The target is a bacterial DUF3791 domain-containing protein.

Target sequence: MNMNEQQQILFMQIRILRMASERFNLSLKETAQLFKKCDALKYIRECFGIFHVEGDEAVFDDIKDYLKIKGAAV

Starting nanobody, numbered sequentially rather than by an antibody scheme: QVQLVESGGGLVQAGGSLRLSCAASGRIPRTMTYGWYRQAPGKQRELVAAISAGGSTNYGDFVKGRFTISRGNAKNTVYLQMNSLSVEDTAVYYCAAGLPPPQGVGIRSPSDVVYWGQGTQVTVSS

Predicted complex (target, then binder):
Amino acid sequence: MNMNEQQQILFMQIRILRMASERFNLSLKETAQLFKKCDALKYIRECFGIFHVEGDEAVFDDIKDYLKIKGAAV
Amino acid sequence: QVQLVESGGGLVQAGGSLRLSCAASGRIPRTMTYGWYRQAPGKQRELVAAISAGGSTNYGDFVKGRFTISRGNAKNTVYLQMNSLSVEDTAVYYCAAGLPPPQGVGIRSPSDVVYWGQGTQVTVSS
């Protein structure tokens, strides 16, 4: 993985985190804690090959479904 | 609400072929591993085949090259092509889906499965 891809992954993680904070009506700190509990940032990194060719809305929908599977009340 | 819906089961003579299909209704992560389990009367469910989102496949030892799992484009649909069927393949076949590593282990064991289909009967007559 090159540095440009690492930066793209980070930017996606940040964008999805911000979307989740807004959509779930949680602070960024609370959202980050939820993502850490469910390993959501690692999930984005591992699945970047699929996610990077999708729009952020589609990625967010996947993340929401993933969080529900991991037990989050979202 | 997510449902996995199987089709393509039925009665077939030994030596024959069937193609099973499974489609997800509702929203499900595109990253999931899909596959097939089967259960014959009085036996435990056993893995038939699995396919990752990236296309990697895994088969139960009893398959011996007779079955092929494939994944449909753009949709959460998977297929199982079953050739050279024998009476021992008679079972209910279940579509299954699970999270990929590291967040899950796909569908490696029945307890790892997140979503199950209702099953489709395959009966192989001699």

All structures and binding outcomes here are computed predictions, not measurements.

The first mutant is Y115V, in CDR3, where the tyrosine rests against target I69. The complex is predicted to bind far less tightly than with the starting design, which remains our template until something improves on it. The nanobody no longer finds a reliable placement. Losing the ring probably matters, and valine's branch next to the backbone may add to the cost.

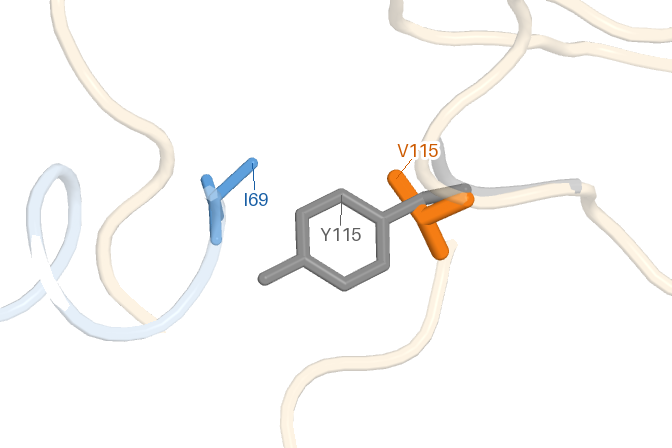
Y115V overlaid on the template's pose near target I69, with the old side chain gray, the new one orange and the target blue. Here and below, any dashes link polar atoms that lie close in one sampled model; a bond that most other predictions lack is treated as absent in the text.

L99F changes a CDR3 leucine that touches target Y66 and I69. Modeling suggests that the binder loses affinity. Phenylalanine keeps both contacts and reaches target Y43, but binder Q103 lets go of target Y43 and Y66, and binder R30 loses its backbone hydrogen bond to target D62. The larger ring seems to fit only by displacing other parts of the binder.

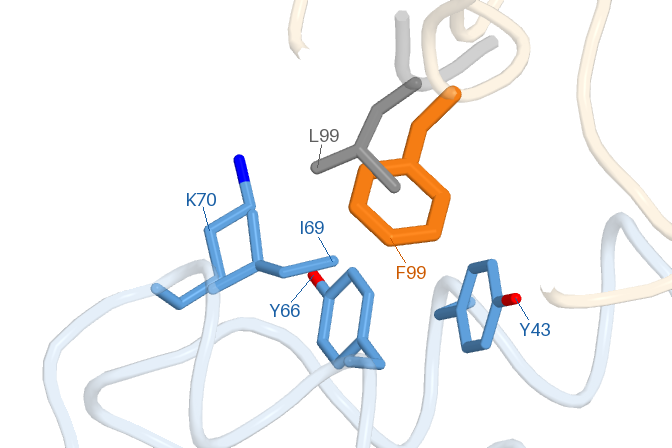
L99F among target Y43, Y66, I69 and K70.

Y115T puts threonine in place of the tyrosine lying on target I69. Against the target, this mutant is predicted to perform far worse than the template. No dependable binding mode emerges. Threonine is a polar counterpart of valine, so their shared short, beta-branched shape looks more important than polarity.

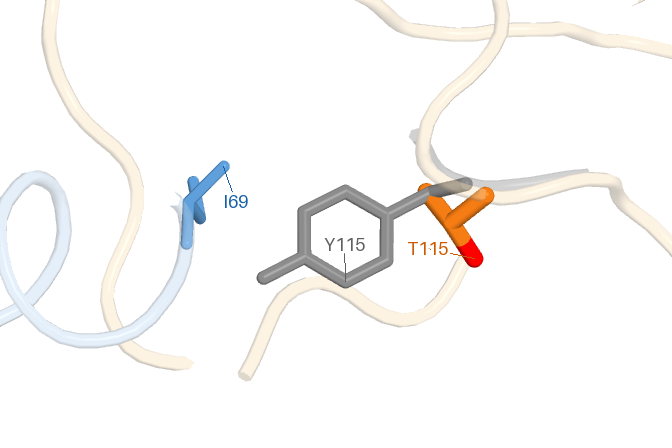
Y115T overlaid on the template's pose beside target I69.

R30M replaces a CDR1 arginine that forms a salt bridge with target E54 and a backbone hydrogen bond to target D62. With R30M, the modeled complex seems more tightly bound. The salt bridge goes, the hydrogen bond stays, and methionine settles against target I50, F51, E54, A58 and D62. Despite its acidic residues, this patch apparently rewards a flexible nonpolar chain more than a positive charge. R30M joins the template.

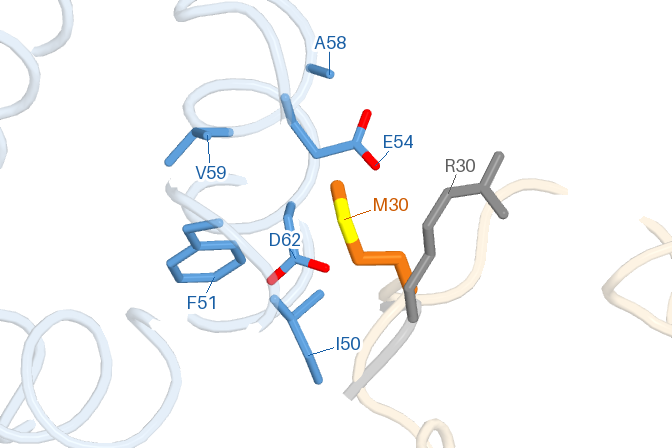
R30M with target I50, F51, E54, A58 and D62.

R27Q/T31I/P102E alters both CDR1 and CDR3. Binder R27 lies along target D61 and D65, and binder P102 touches target E46. Binder T31 hydrogen-bonds to target Y43 and also contacts the target's C47, I50 and F51. Compared with the template, predicted binding is much weaker. The placement becomes too uncertain to read contacts from. Removing the threonine hydroxyl, removing a positive charge near two aspartates, or setting a glutamate near target E46 could each be responsible.

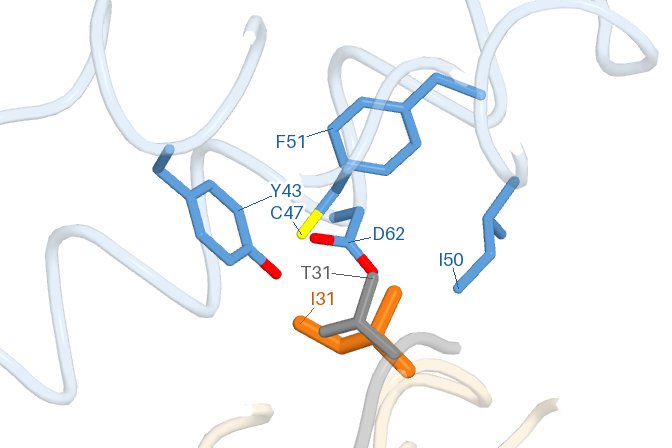
T31I overlaid on the template's pose among target Y43, C47, I50 and F51.

In I28L/P102D/V114D, the outgoing isoleucine only grazes target D65, the proline touches target E46, and the valine touches target I69. This complex is predicted to bind more tightly than the template's. Binder D102 gains a salt bridge to target K42, while binder L28 and D114 keep their predecessors' contacts. The new charge pair is an attractive explanation, but this mutant cannot separate the three changes. All are carried forward.

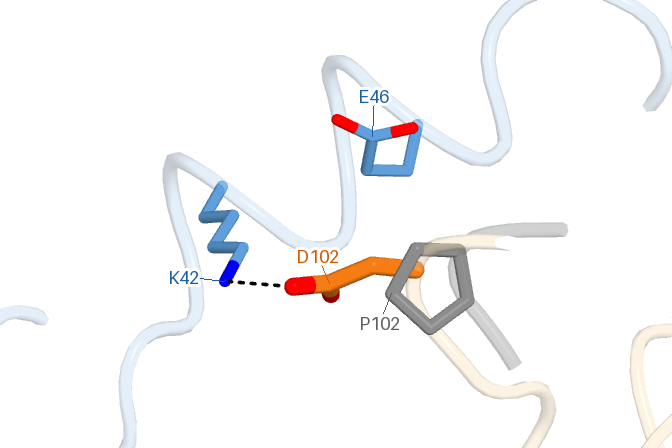
P102D beside target K42 and E46.

S109G removes a CDR3 side chain that has no lasting contact with the target. The modeling points to a loss of affinity. Glycine makes no lasting contact either, so the interface offers no explanation, though a more flexible loop may be costlier to order on binding.

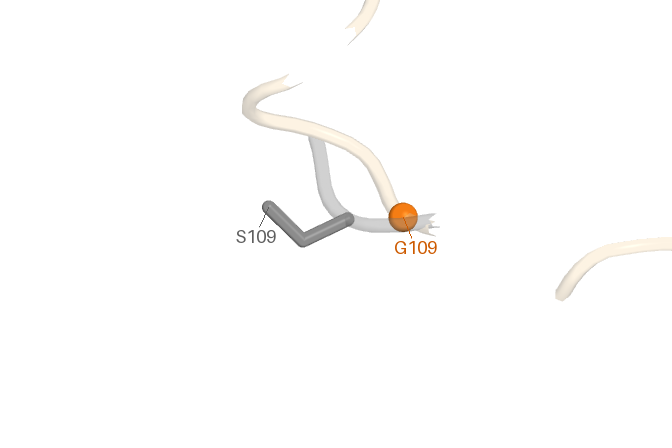
S109G, with no target residue near enough to draw.

T31F/P100W/Y115I replaces the threonine that hydrogen-bonds to target Y43 and touches target C47 and F51, a proline that also leans on target Y43, and the tyrosine on target I69. The mutant is expected to perform far worse than the template. It has no convincing docked position. Two big rings may crowd target Y43, and binder position 115 again receives a beta-branched residue, but the blame cannot be assigned.

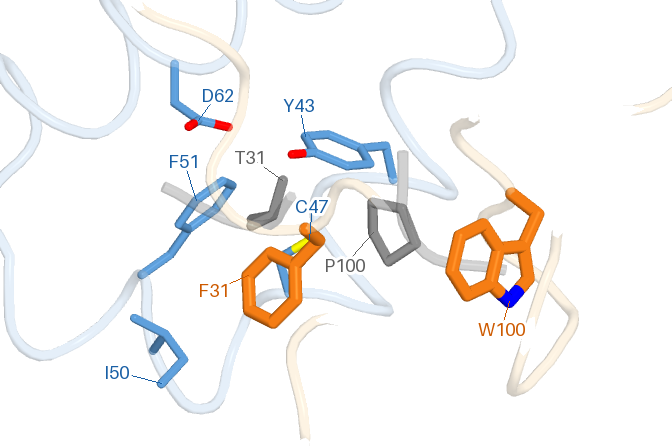
T31F and P100W with target Y43, C47, I50 and F51.

L28P changes the CDR1 leucine that just brushes target D65. With this mutation, the computed complex seems much more loosely bound. The binder loses its defined placement, which so marginal a contact hardly explains. Proline restricts the backbone and removes an amide hydrogen, so it may distort the loop that presents the neighboring contact residues.

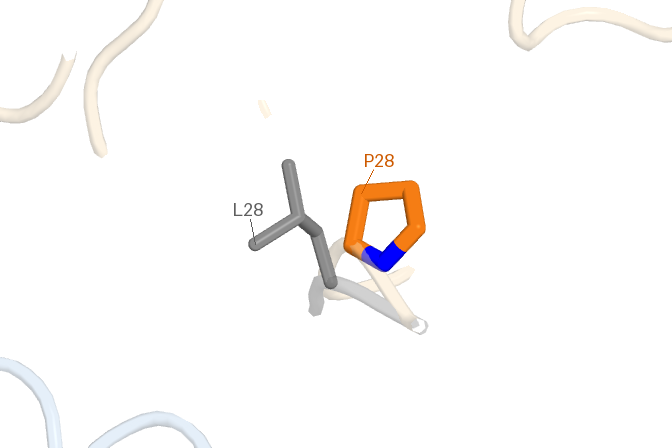
L28P, with no target residue in drawing range.

Next door, P29V replaces a proline seated against target D65 and I69. Set against the template, the prediction is far weaker binding. No trustworthy arrangement remains. I suspect this proline both supplies a compact nonpolar surface and holds CDR1 in shape, and valine cannot impose the same backbone constraint.

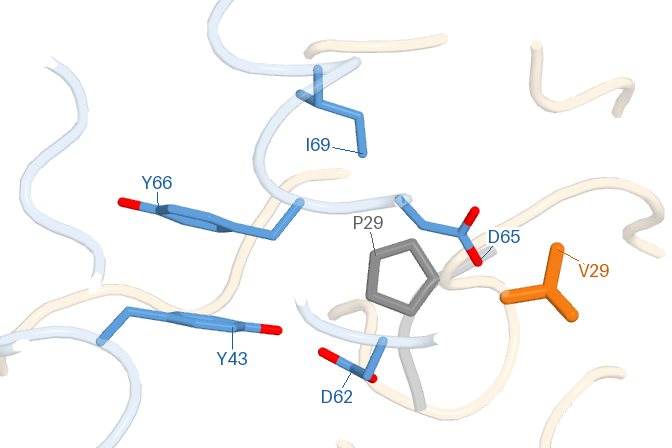
P29V overlaid on the template's pose near target Y43, D62, D65, Y66 and I69.

Q103R changes a CDR3 glutamine that, in the present template, no longer touches the target consistently. The resulting complex is predicted to bind more tightly. Arginine finds no steady partner either, so direct contacts do not account for the gain. Longer-range attraction to this rather acidic face of the target is one possibility. Q103R enters the template.

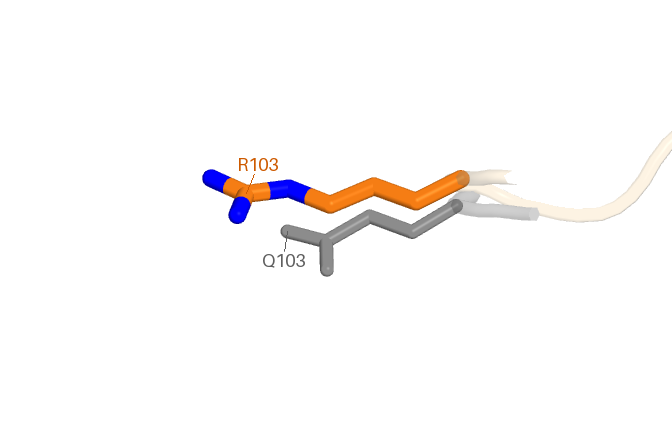
Q103R, with no target residue close enough to show.

D114E adds a methylene to the CDR3 aspartate that sits against target I69. Modeling suggests a large loss of affinity. Glutamate still touches target I69, but binder M32 no longer does. Since the charge is unchanged, the extra length probably upsets how the binder's side chains gather around that isoleucine.

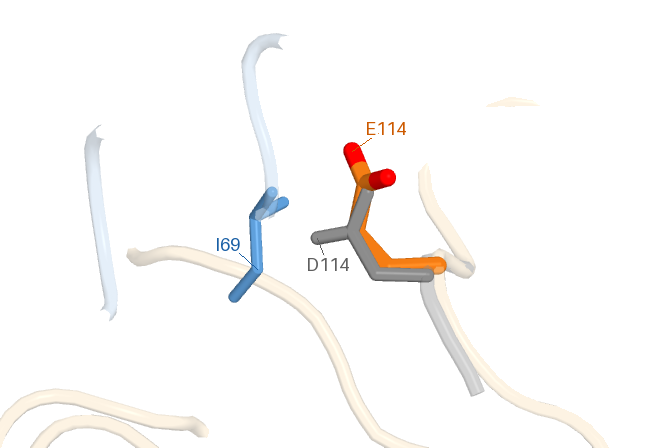
D114E beside target I69.

P29L/M32L/D102L places leucine at three positions. Binder P29 touches target D65 and I69, binder M32 also touches target I69, and binder D102 pairs with target K42 while lying near the like-charged target E46. Against the target, this mutant is predicted to fare far worse than the template. Its position on the target is unresolved. Loss of the proline would agree with P29V, although losing the methionine or the salt bridge could also contribute.

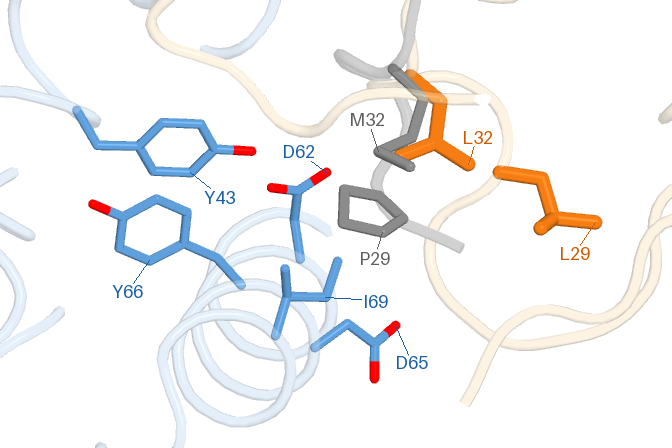
P29L and M32L overlaid on the template's pose near target Y43, D65, Y66 and I69.

T31P changes only the threonine that nestles among target Y43, C47, I50 and F51 and hydrogen-bonds to that tyrosine. With T31P, the modeled complex looks far looser. There is no credible binding geometry to inspect. Proline removes the hydroxyl and constrains the backbone at once, and either could disrupt this part of CDR1.

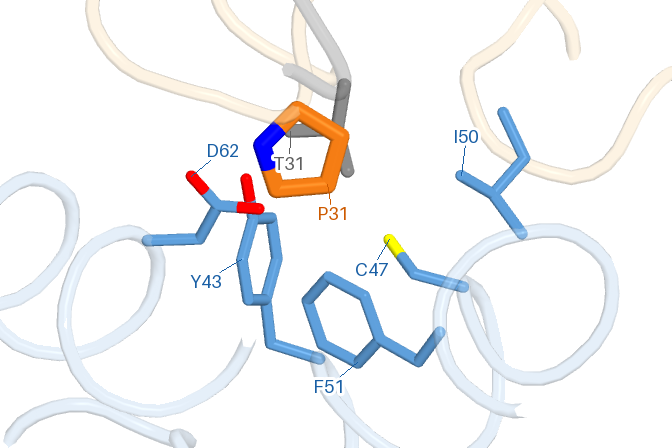
T31P among target Y43, C47, I50 and F51.

Y115F takes the hydroxyl off the ring that meets target I69. Mutant and template come out equivalent in predicted binding. Phenylalanine makes the same contact, suggesting that the ring does the work and the hydroxyl is dispensable. The template keeps its tyrosine.

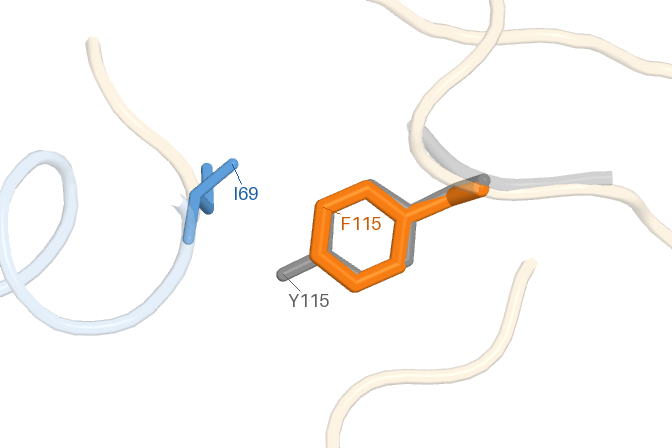
Y115F beside target I69.

Y115S swaps the same tyrosine, on target I69, for serine. The complex is predicted to bind less tightly than the template's. Serine has no persistent contact with the target, presumably because it is too short. The penalty is milder than for valine or threonine, which fits an added cost of beta-branching, though those mutations were made on an earlier template.

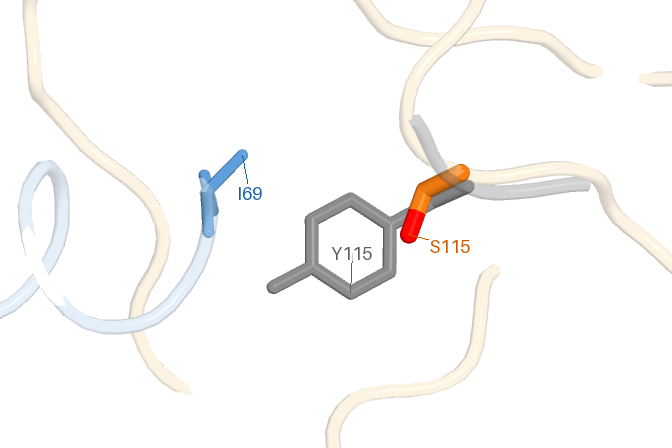
Y115S with target I69.

D114V restores the original valine where the aspartate touches target I69. Modeling suggests that the binder loses affinity. Valine touches the same residue, so the contacts do not tell us why, but a short polar group may better suit the local surroundings. This reversion does isolate one part of I28L/P102D/V114D, indicating that the aspartate at 114 contributes in its own right, and it stays.

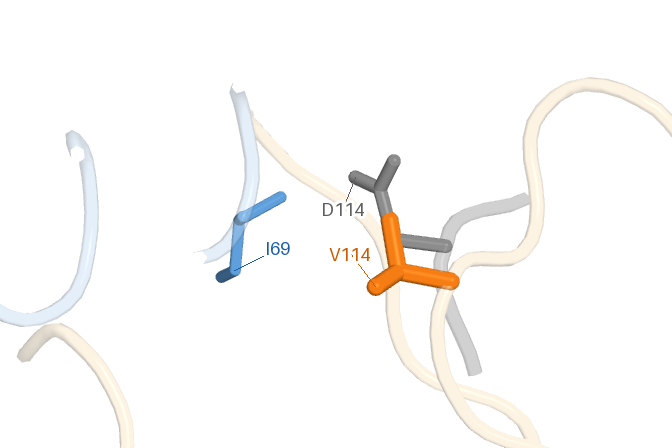
D114V next to target I69.

The best design is therefore I28L/R30M/P102D/Q103R/V114D, which has a confidently modeled interface and is predicted to bind far better than the starting nanobody.

Final sequence: QVQLVESGGGLVQAGGSLRLSCAASGRLPMTMTYGWYRQAPGKQRELVAAISAGGSTNYGDFVKGRFTISRGNAKNTVYLQMNSLSVEDTAVYYCAAGLPPDRGVGIRSPSDVDYWGQGTQVTVSS

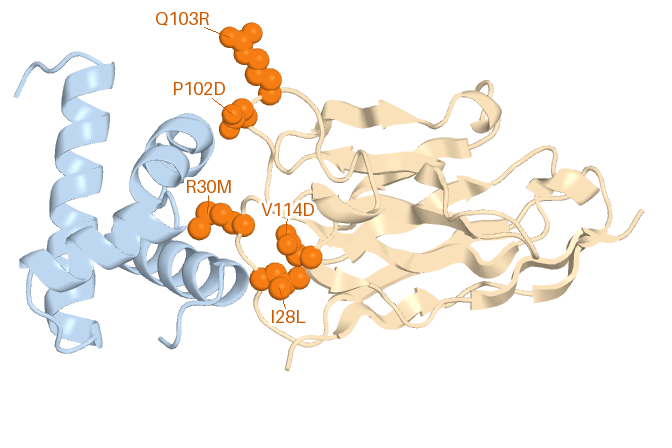
The final complex, with the target pale blue, the binder pale orange and side chains that differ from the start as orange spheres.

Against this target, the predictions favor a CDR1 with a flexible nonpolar methionine at 30, lying against target I50, F51 and A58 while keeping the backbone hydrogen bond to target D62. Beside it they favor proline at 29, on target D65 and I69, and threonine at 31, hydrogen-bonded to target Y43. Binder R27 pairs with target D65, binder M32 touches target I69, and in CDR3 binder P100 meets target Y43 and binder D102 pairs with target K42. These four look worth keeping, although none was varied alone.

Much of the remaining interface centers on target I69. Around it the models prefer a binder with leucine over phenylalanine at 99, aspartate over glutamate or valine at 114, and an aromatic ring, tyrosine or phenylalanine, at 115. Away from direct contact, they prefer arginine to glutamine at 103. They argue against proline at 28 or 31, replacing the proline at 29, glycine at 109, and small or beta-branched side chains at 115.